Designing a minibinder for a Sphingomonadaceae SH3b domain-containing protein

The target, an SH3b domain-containing protein from Sphingomonadaceae: MTRWAVLLLMLAAPAAAQEAEDVQYWASISSGEALMRTGPGKTYPATWKYQRRDLPVRITQRYDNWRKITDPDGETGWMAVALLSERRTGMIRGDEAVPLYVTPDFEAPIRYRAEPGVVGKLDECNGTFCLMVMDDSRDGWVSQDVLWGVDPGETFE

The starting minibinder, 73 residues long: SEEEEIEKLLEKLYPVMLEALKKGLSVEEFKKMVEEALKKSPVSDEDKKEILEVVLKLYAKSKKGWKIPEMFF

Backbone model:
């Protein structure tokens, strides 16, 4: 190998690739239709089409205008940030209807029962209960243990 | 090839799944539809078993009402 061949190899060094940044926060899908893709770009194949506005998703990475999401089933993939919102929502987990209480107390009167898969806005979480508001303006306090969209012990107002 | 036959089978099953979702068919009703389509396919029995398992899992997830597969695989 000649000295000029070594210099040419050094000039061909790959450009530094942008790396995905690790993050951890809750978001929600802000569109009635949103594609999940295998990678952070429109050229990557789509895997799932989401058809539920306000579906809560966990954000675990960011890359340019793309976010790596985790859905309520644990499916992961990339979604354009324009299809996401930091609006806090929650989804009822499990296989049985759960009580929504008048006050944040397991001994309080039950105002409603919500079926699994019901999604609503989370107005407040006190570490044990969240105030969940549905599209028809019904509200009630629900245990954080049965929600996708909130961390254990999380508080916010 | 086996891969080509699998692709053809999945392309036929995808619109069947979409129609079954539109009609609100149970997982068991959809399973019977897939089993009938599999009987007609030259794909190996081992691959038929795997295809059935995957397609039924995708159907069950899609019946939750908030996502559907964009394609099979």
């Amino acid at each position: 190998m000649t000295r000029w061949a070594v210099l040419l190899l050094m000039l061909a060094a790959p450009a530094a690739a942008q790396e995905a940044e690790d993050v951890q926060y809750w978001a929600s899908i802000s569109s009635g239709e949103a594609l999940m893709r295998t990678g952070p770009g429109k050229t990557y194949p789509a895997t799932w089409k989401y058809q539920r506005r306000d579906l809560p998703v966990r954000i675990t990475q960011r890359y340019d205008n793309w976010r790596k999401i985790t859905d309520p089933d644990g499916e992961t993939g990339w979604m354009a940030v324009a299809l996401l919102s930091e609006r806090r929502t929650g989804m009822i987990r499990g296989d049985e209807a759960v009580p929504l209480y008048v006050t944040p107390d397991f001994e309080a009167p039950i105002r409603y029962r919500a079926e699994p898969g019901v999604v609503g806005k989370l107005d407040e979480c006190n570490g044990t209960f969240c105030l969940m508001v549905m599209d028809d303006s019904r509200d009630g306090w629900v245990s954080q243990d049965v929600l996708w969209g909130v961390d254990p012990g999380e508080t916010f107002e | 090839s086996e891969e080509e036959e699998i692709e053809k089978l999945l392309e036929k099953l995808y619109p069947v799944m979409l129609e079954a979702l539109k009609k609100g068919l149970s997982v068991e009703e959809f399973k019977k539809m897939v089993e009938e389509a599999l009987k007609k396919s030259p794909v190996s029995d081992e691959d038929k078993k795997e295809i059935l398992e995957v397609v039924l899992k995708l159907y069950a997830k899609s019946k939750k009402g908030w996502k559907i597969p964009e394609m099979f695989f």

The site centres on a target strand running from Thr47 to Tyr50. A short binder strand and its flanking loops pair with this region through backbone hydrogen bonds, while the binder's third helix lies against target Trp48. Nearby, target Asp71, Asp73 and Glu75 form an acidic patch.

Structures and outcomes alike are computed rather than measured, with each effect drawn from a comparison of predicted interfaces. Each variant is built on the running best and judged against it. Residues belong to the binder unless marked as the target's.

1. What happens on changing Lys61 to Gly, Ser62 to Leu and Glu70 to Phe? In the third helix, Lys61 touches target Trp48 and forms a salt bridge with target Glu75, while Ser62 grazes the same tryptophan. Loop residue Glu70 meets target Ala46 and Thr47. Predicted affinity decreases sharply, and no reliable pose emerges. Glycine may both remove contacts and loosen the helix, though any of the replacements could be responsible.

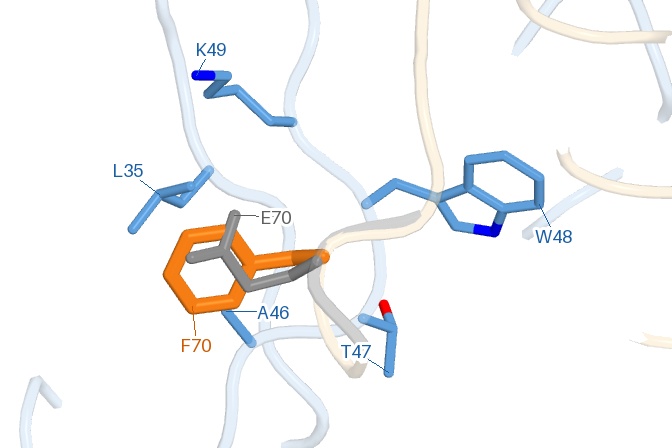
Glu70 to Phe, with the old side chain gray, the new one orange, and target residues including Ala46 and Thr47 blue. Here and below, any dashes link polar atoms that lie close in one sampled model; the discussion ignores those that don't recur across predictions.

2. What about Leu58 to Arg, Lys61 to Leu and Glu70 to Leu? Leu58 sits one helical turn from Lys61 and also rests on target Trp48. Predicted affinity is essentially unchanged, so the starting design stays. Arg58 keeps the tryptophan contact, Leu61 lies against target Trp48, Asp73 and Glu75, and Leu70 spans target Ala46 through Lys49. The added packing may offset the lost salt bridge.

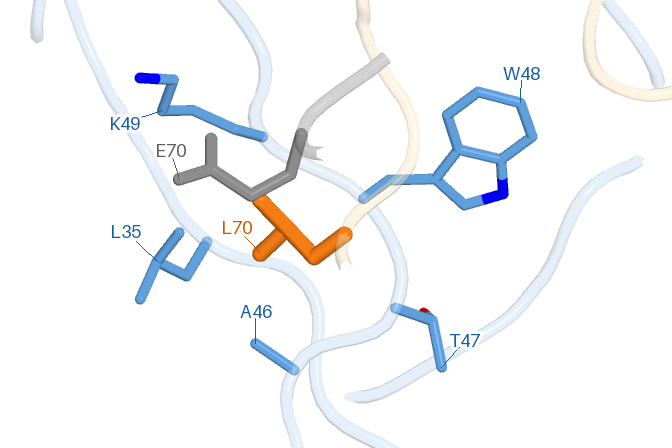
Glu70 to Leu, beside target Leu35 and Ala46 through Lys49.

3. Suppose Leu58 to Arg and Lys61 to Leu come instead with Met71 to Pro, at a loop position without lasting target contact? The modelled interface improves, and this becomes the running best. Arg58 hydrogen-bonds to the backbone of target Thr47, Leu61 packs as in the previous variant, and Pro71 grazes target Ala46. Glu70 now also reaches target Leu35, Trp48 and Lys49, perhaps because proline steadies the loop, although its effect is not isolated.

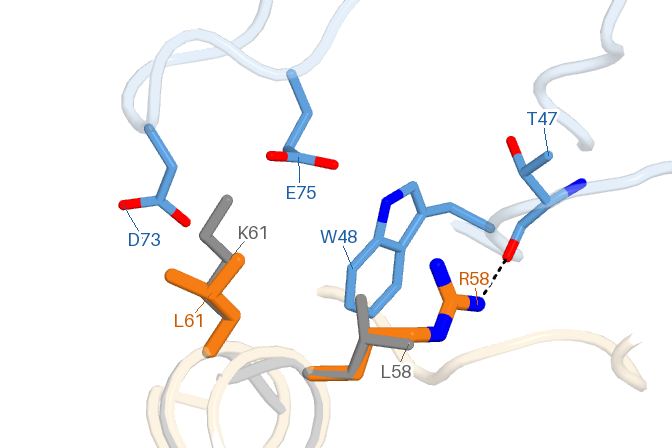
Lys61 to Leu and Leu58 to Arg, with target Thr47, Trp48, Asp73 and Glu75.

4. How does the third helix respond to Asp47 to Glu and Ser62 to Asn? Asp47 forms a salt bridge with target Arg3, and Ser62 only brushes target Trp48. The variant is a far poorer predicted binder, with no dependable pose. These sparse contacts do not readily explain so large an effect.

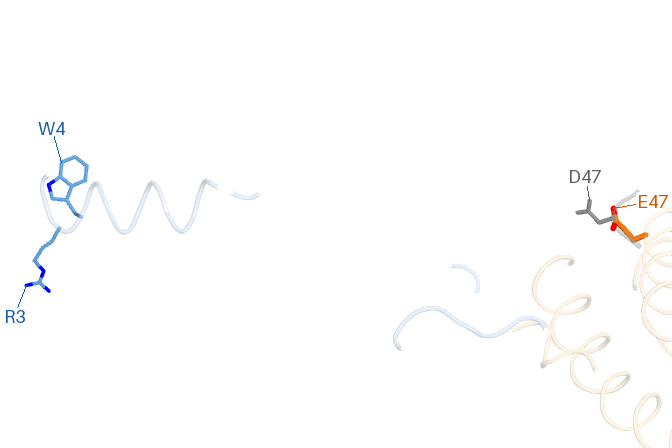
Asp47 to Glu, with target Arg3 and Trp4.

5. What follows from Lys64 to Glu and Pro69 to Lys? Helical Lys64 pairs with target Asp73, and Pro69, in the strand, rests on target Trp48. Together they are predicted to impair binding severely, leaving the pose uncertain. A likely contributor is repulsion between the new glutamate and the acidic patch.

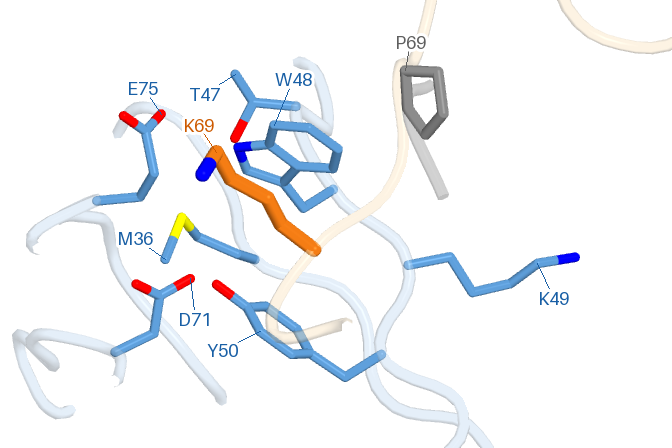
Pro69 to Lys, with target residues including Thr47, Trp48 and Tyr50.

6. What if two side chains shrink, Arg58 to Ser and Glu70 to Ala? Both originals contact target Thr47 and Trp48. This variant underperforms badly in silico and has no convincing pose. Alanine can still make a backbone hydrogen bond, so lost side-chain contact at either position is a plausible cause.

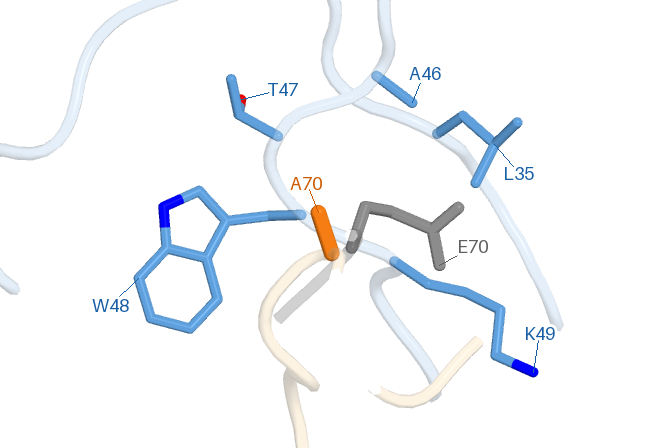
Glu70 to Ala, near target Leu35 and Ala46 through Lys49.

7. How do Arg58 to Phe and Phe73 to Met fare? Arg58 bonds to target Thr47, while the terminal Phe73 touches target Leu8. Predicted affinity decreases. Phe58 still meets target Trp48, but its ring cannot donate the hydrogen bond, and Met73 finds no steady partner. Leu61 also loses target Glu75 and Glu70 loses target Trp48, suggesting a looser fit overall.

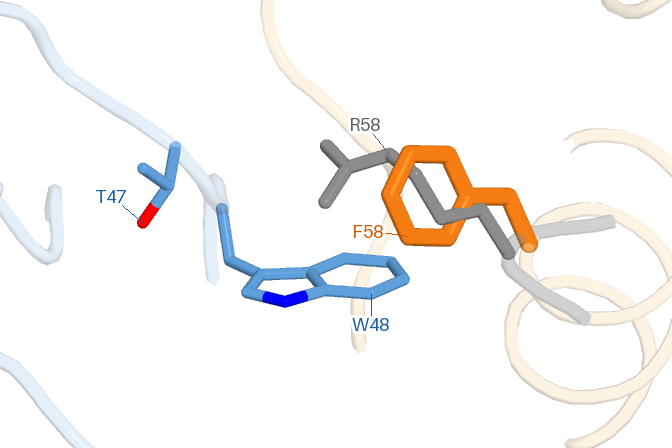
Arg58 to Phe, beside target Thr47 and Trp48.

8. Within the strand, what comes of Ile68 to Arg and Pro69 to Ile? Ile68 pairs backbones with target Lys49 and touches target Gln51, while Pro69 meets target Trp48. The modelled interface deteriorates greatly, and no pose can be trusted. Arginine may be unwelcome beside the target's lysine, or branched isoleucine may crowd the tryptophan.

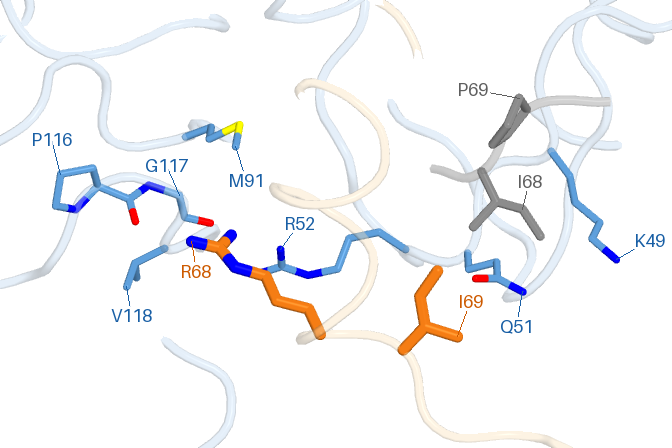
Ile68 to Arg and Pro69 to Ile, with target residues including Lys49, Gln51 and Arg52.

9. What about Asp47 to Tyr with Leu61 to Ile? Asp47 pairs with target Arg3, and Leu61 covers target Trp48, Asp73 and Glu75. Predicted affinity decreases steeply. Tyr47 has no stable contact, Ile61 reaches only the tryptophan, and Arg58 loses its hydrogen bond. Branching nearer the backbone may suit this helical position poorly, though the missing salt bridge could also matter.

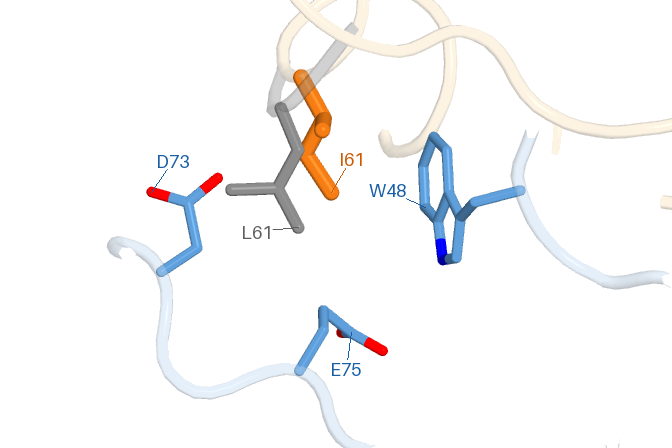
Leu61 to Ile, with target Trp48, Asp73 and Glu75.

10. Where do Trp66 to Arg and Pro69 to Asn lead? Loop residue Trp66 nestles among target Tyr50, Arg52, Leu55, Asp71, Pro72 and Asp73, its backbone bonded to target Gln51. Pro69 lies on target Trp48. The result is a much poorer predicted binder without a settled pose. Despite the nearby acids, arginine probably cannot substitute for a broad aromatic ring.

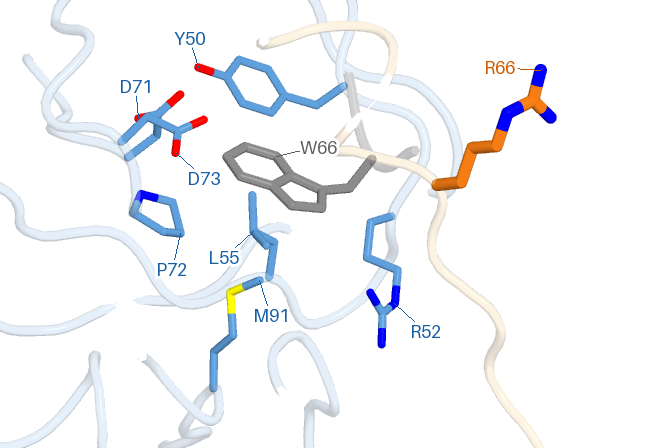
Trp66 to Arg, among target residues including Tyr50, Arg52, Leu55 and Pro72.

11. What is the effect of Ser44 to Tyr, Arg58 to Leu and Lys67 to Arg? Loop residue Ser44 has no regular partner, and Arg58 bonds to target Thr47. In the strand, Lys67 touches target Trp48 and Tyr50 and forms salt bridges with target Asp71 and Asp73. The variant underperforms in silico. Tyr44 stays unengaged and Arg67 keeps both bridges, so suspicion falls on Leu58, which lacks the hydrogen bond. Glu70 also slips from target Trp48 and Lys49.

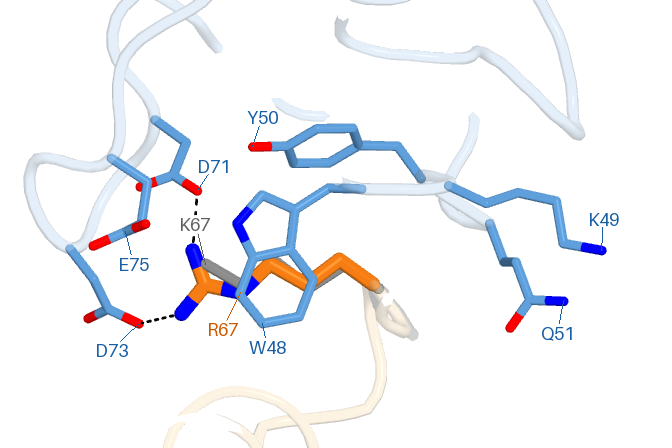
Lys67 to Arg, with target residues including Trp48, Tyr50, Asp71 and Asp73.

12. And Lys57 to Arg with Pro69 to Ala? Helical Lys57 scarcely reaches target Glu75, while Pro69 contacts target Trp48. Predicted affinity increases, and both replacements enter the running best. Arg57 forms a salt bridge with that glutamate, and Ala69 preserves the tryptophan contact. The bridge may supply the gain, and alanine may fit where lysine, isoleucine and asparagine do not, but neither replacement is tested alone.

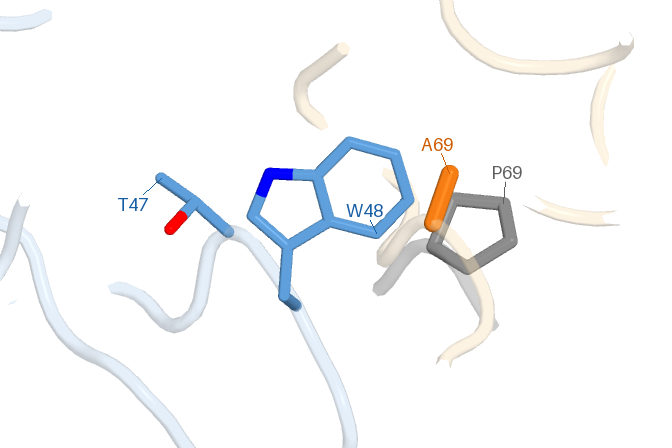
Pro69 to Ala, beside target Thr47 and Trp48.

13. What happens with Leu61 to Lys and Trp66 to Gly? Leu61 lies between target Trp48 and the acidic patch, and Trp66's contacts now include target Met91. The modelled interface deteriorates drastically, with no credible pose. Since the starting design accommodates Lys61, removal of the tryptophan ring is the likelier cause.

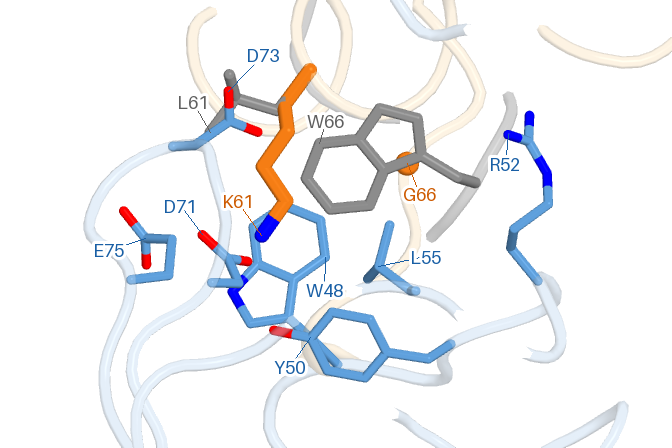
Trp66 to Gly and Leu61 to Lys, with target residues including Trp48, Tyr50, Leu55 and Glu75.

14. How about Leu10 to Phe, Arg58 to Glu and Lys64 to Trp? Leu10, in the first helix, touches target Trp4. Arg58 meets target Thr47 and Trp48, and Lys64 pairs with target Asp73. The combination is predicted to impair binding greatly, and the binder's placement becomes uncertain. Removing two positive charges and adding a negative one probably suits this acidic site poorly.

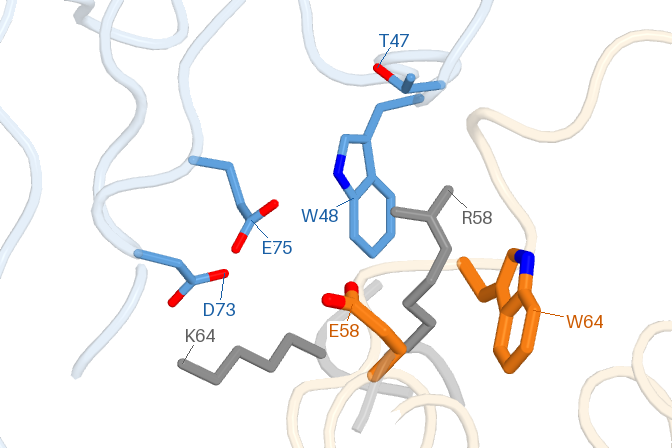
Lys64 to Trp and Arg58 to Glu, with target Thr47, Trp48, Asp73 and Glu75.

15. What do Glu46 to Arg, Arg58 to Phe and Glu70 to Asp bring? Helical Glu46 has no steady partner, Arg58 bonds to target Thr47, and Glu70 spans target Leu35 and Ala46 through Lys49. This is a far poorer predicted binder. The pose shifts, Arg46 remains unengaged, Phe58 keeps only target Trp48, and Trp66 loses target Met91. Asp70 retains its backbone bond but packs against target Ala46 alone, suggesting that it is too short.

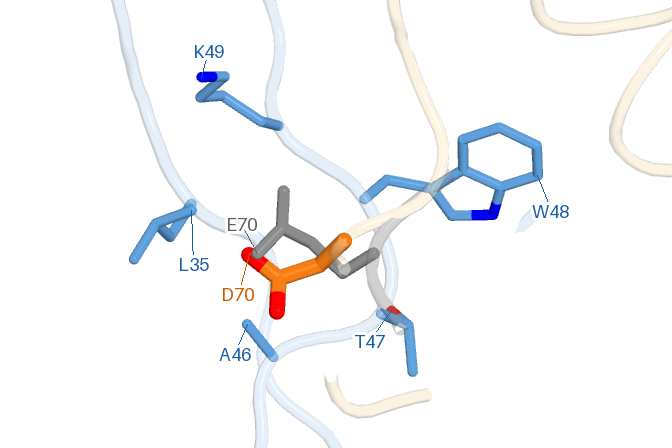
Glu70 to Asp, with target Leu35 and Ala46 through Lys49.

16. What if neighbouring arginines change together, Arg57 to Tyr and Arg58 to Leu? The first pairs with target Glu75, and the second meets target Thr47 and Trp48. The variant underperforms heavily in silico. The binder shifts, and neither new residue holds a target contact, which suggests that the arginines help position the helix.

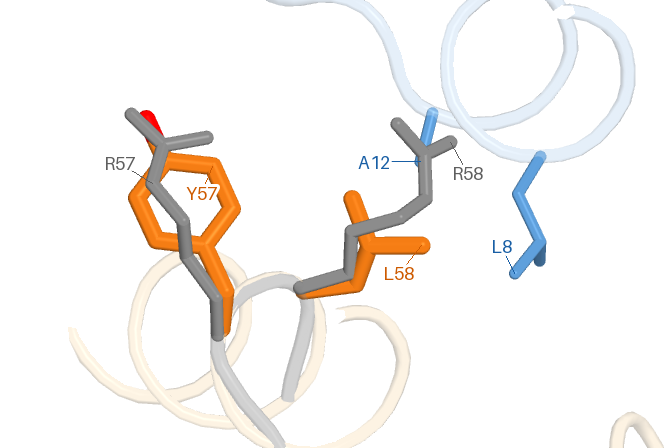
Arg58 to Leu and Arg57 to Tyr, with target Leu8 and Ala12.

17. How does the tail respond to Glu70 to Leu and Phe73 to Gln? Glu70 lies along the target strand, while Phe73 by now has no lasting contact. The pair is predicted to improve binding and joins the running best. Leu70 keeps the backbone bond and packing along target Ala46 through Lys49, but not target Leu35. Gln73 brushes target Pro45, and Arg58 loses its hydrogen bond. These contacts do not explain the gain, and Leu70 also appears in the neutral second variant, so context or Gln73 may matter.

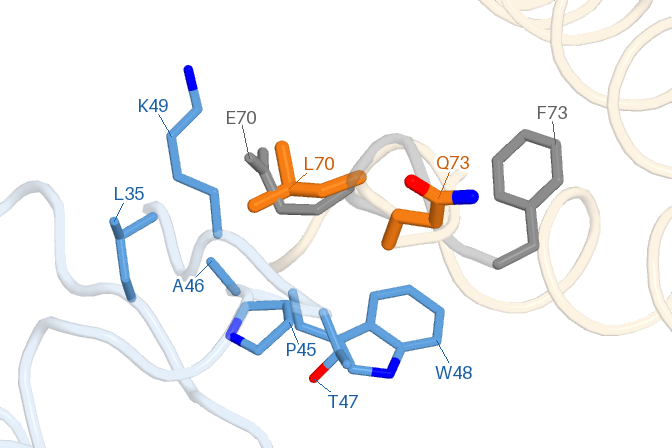
Glu70 to Leu and Phe73 to Gln, with target Leu35 and Pro45 through Lys49.

18. What comes of Leu61 to His and Pro71 to Tyr? Leu61 contacts target Trp48, Asp73 and Glu75, and Pro71 grazes target Ala46. Predicted affinity decreases greatly. His61 loses the glutamate contact, while Tyr71 only skims target Ala46 and Thr47. Poorer helix packing or a more flexible loop could be responsible.

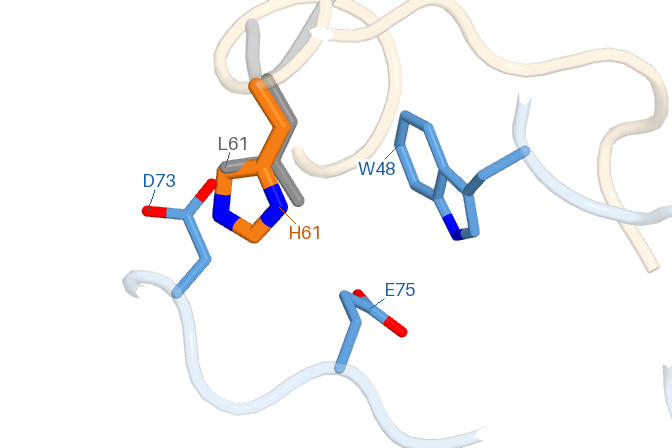
Leu61 to His, with target Trp48, Asp73 and Glu75.

The best design overall is variant 17, a far better predicted binder than the start, with a confidently modelled interface. It carries Lys57 to Arg, Leu58 to Arg, Lys61 to Leu, Pro69 to Ala, Glu70 to Leu, Met71 to Pro and Phe73 to Gln.

Its sequence: SEEEEIEKLLEKLYPVMLEALKKGLSVEEFKKMVEEALKKSPVSDEDKKEILEVVLRRYALSKKGWKIALPFQ

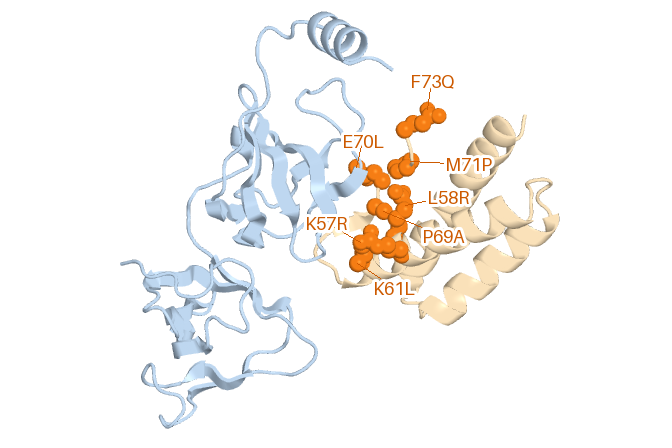
The whole final complex, with the target pale blue, the binder pale orange and side chains that differ from the start as orange spheres.

What, then, does this target want? The predictions favor backbone pairing from binder positions 66, 68 and 70 to target Gln51, Lys49 and Thr47, respectively. Along that stretch they favor a broad aromatic ring at Trp66, a nonpolar Ile68, and leucine or glutamate at 70, long enough to lie along the target strand, followed by proline. Target Trp48 is best surrounded by Arg58, Leu61, Lys67, a compact Ala69 and Leu70. The acidic patch is met with positive charge: Arg57 for target Glu75, Lys64 for target Asp73, and Lys67 for target Asp71 and Asp73.

Because the replacements always come in groups, lessons about single positions remain inferences. With that caution, the predictions favor keeping Trp66, Arg58 and Asp47, and avoiding acids at 58 and 64, glycine, isoleucine or histidine at 61, arginine at 68, larger side chains at 69, and short or aromatic ones at 70.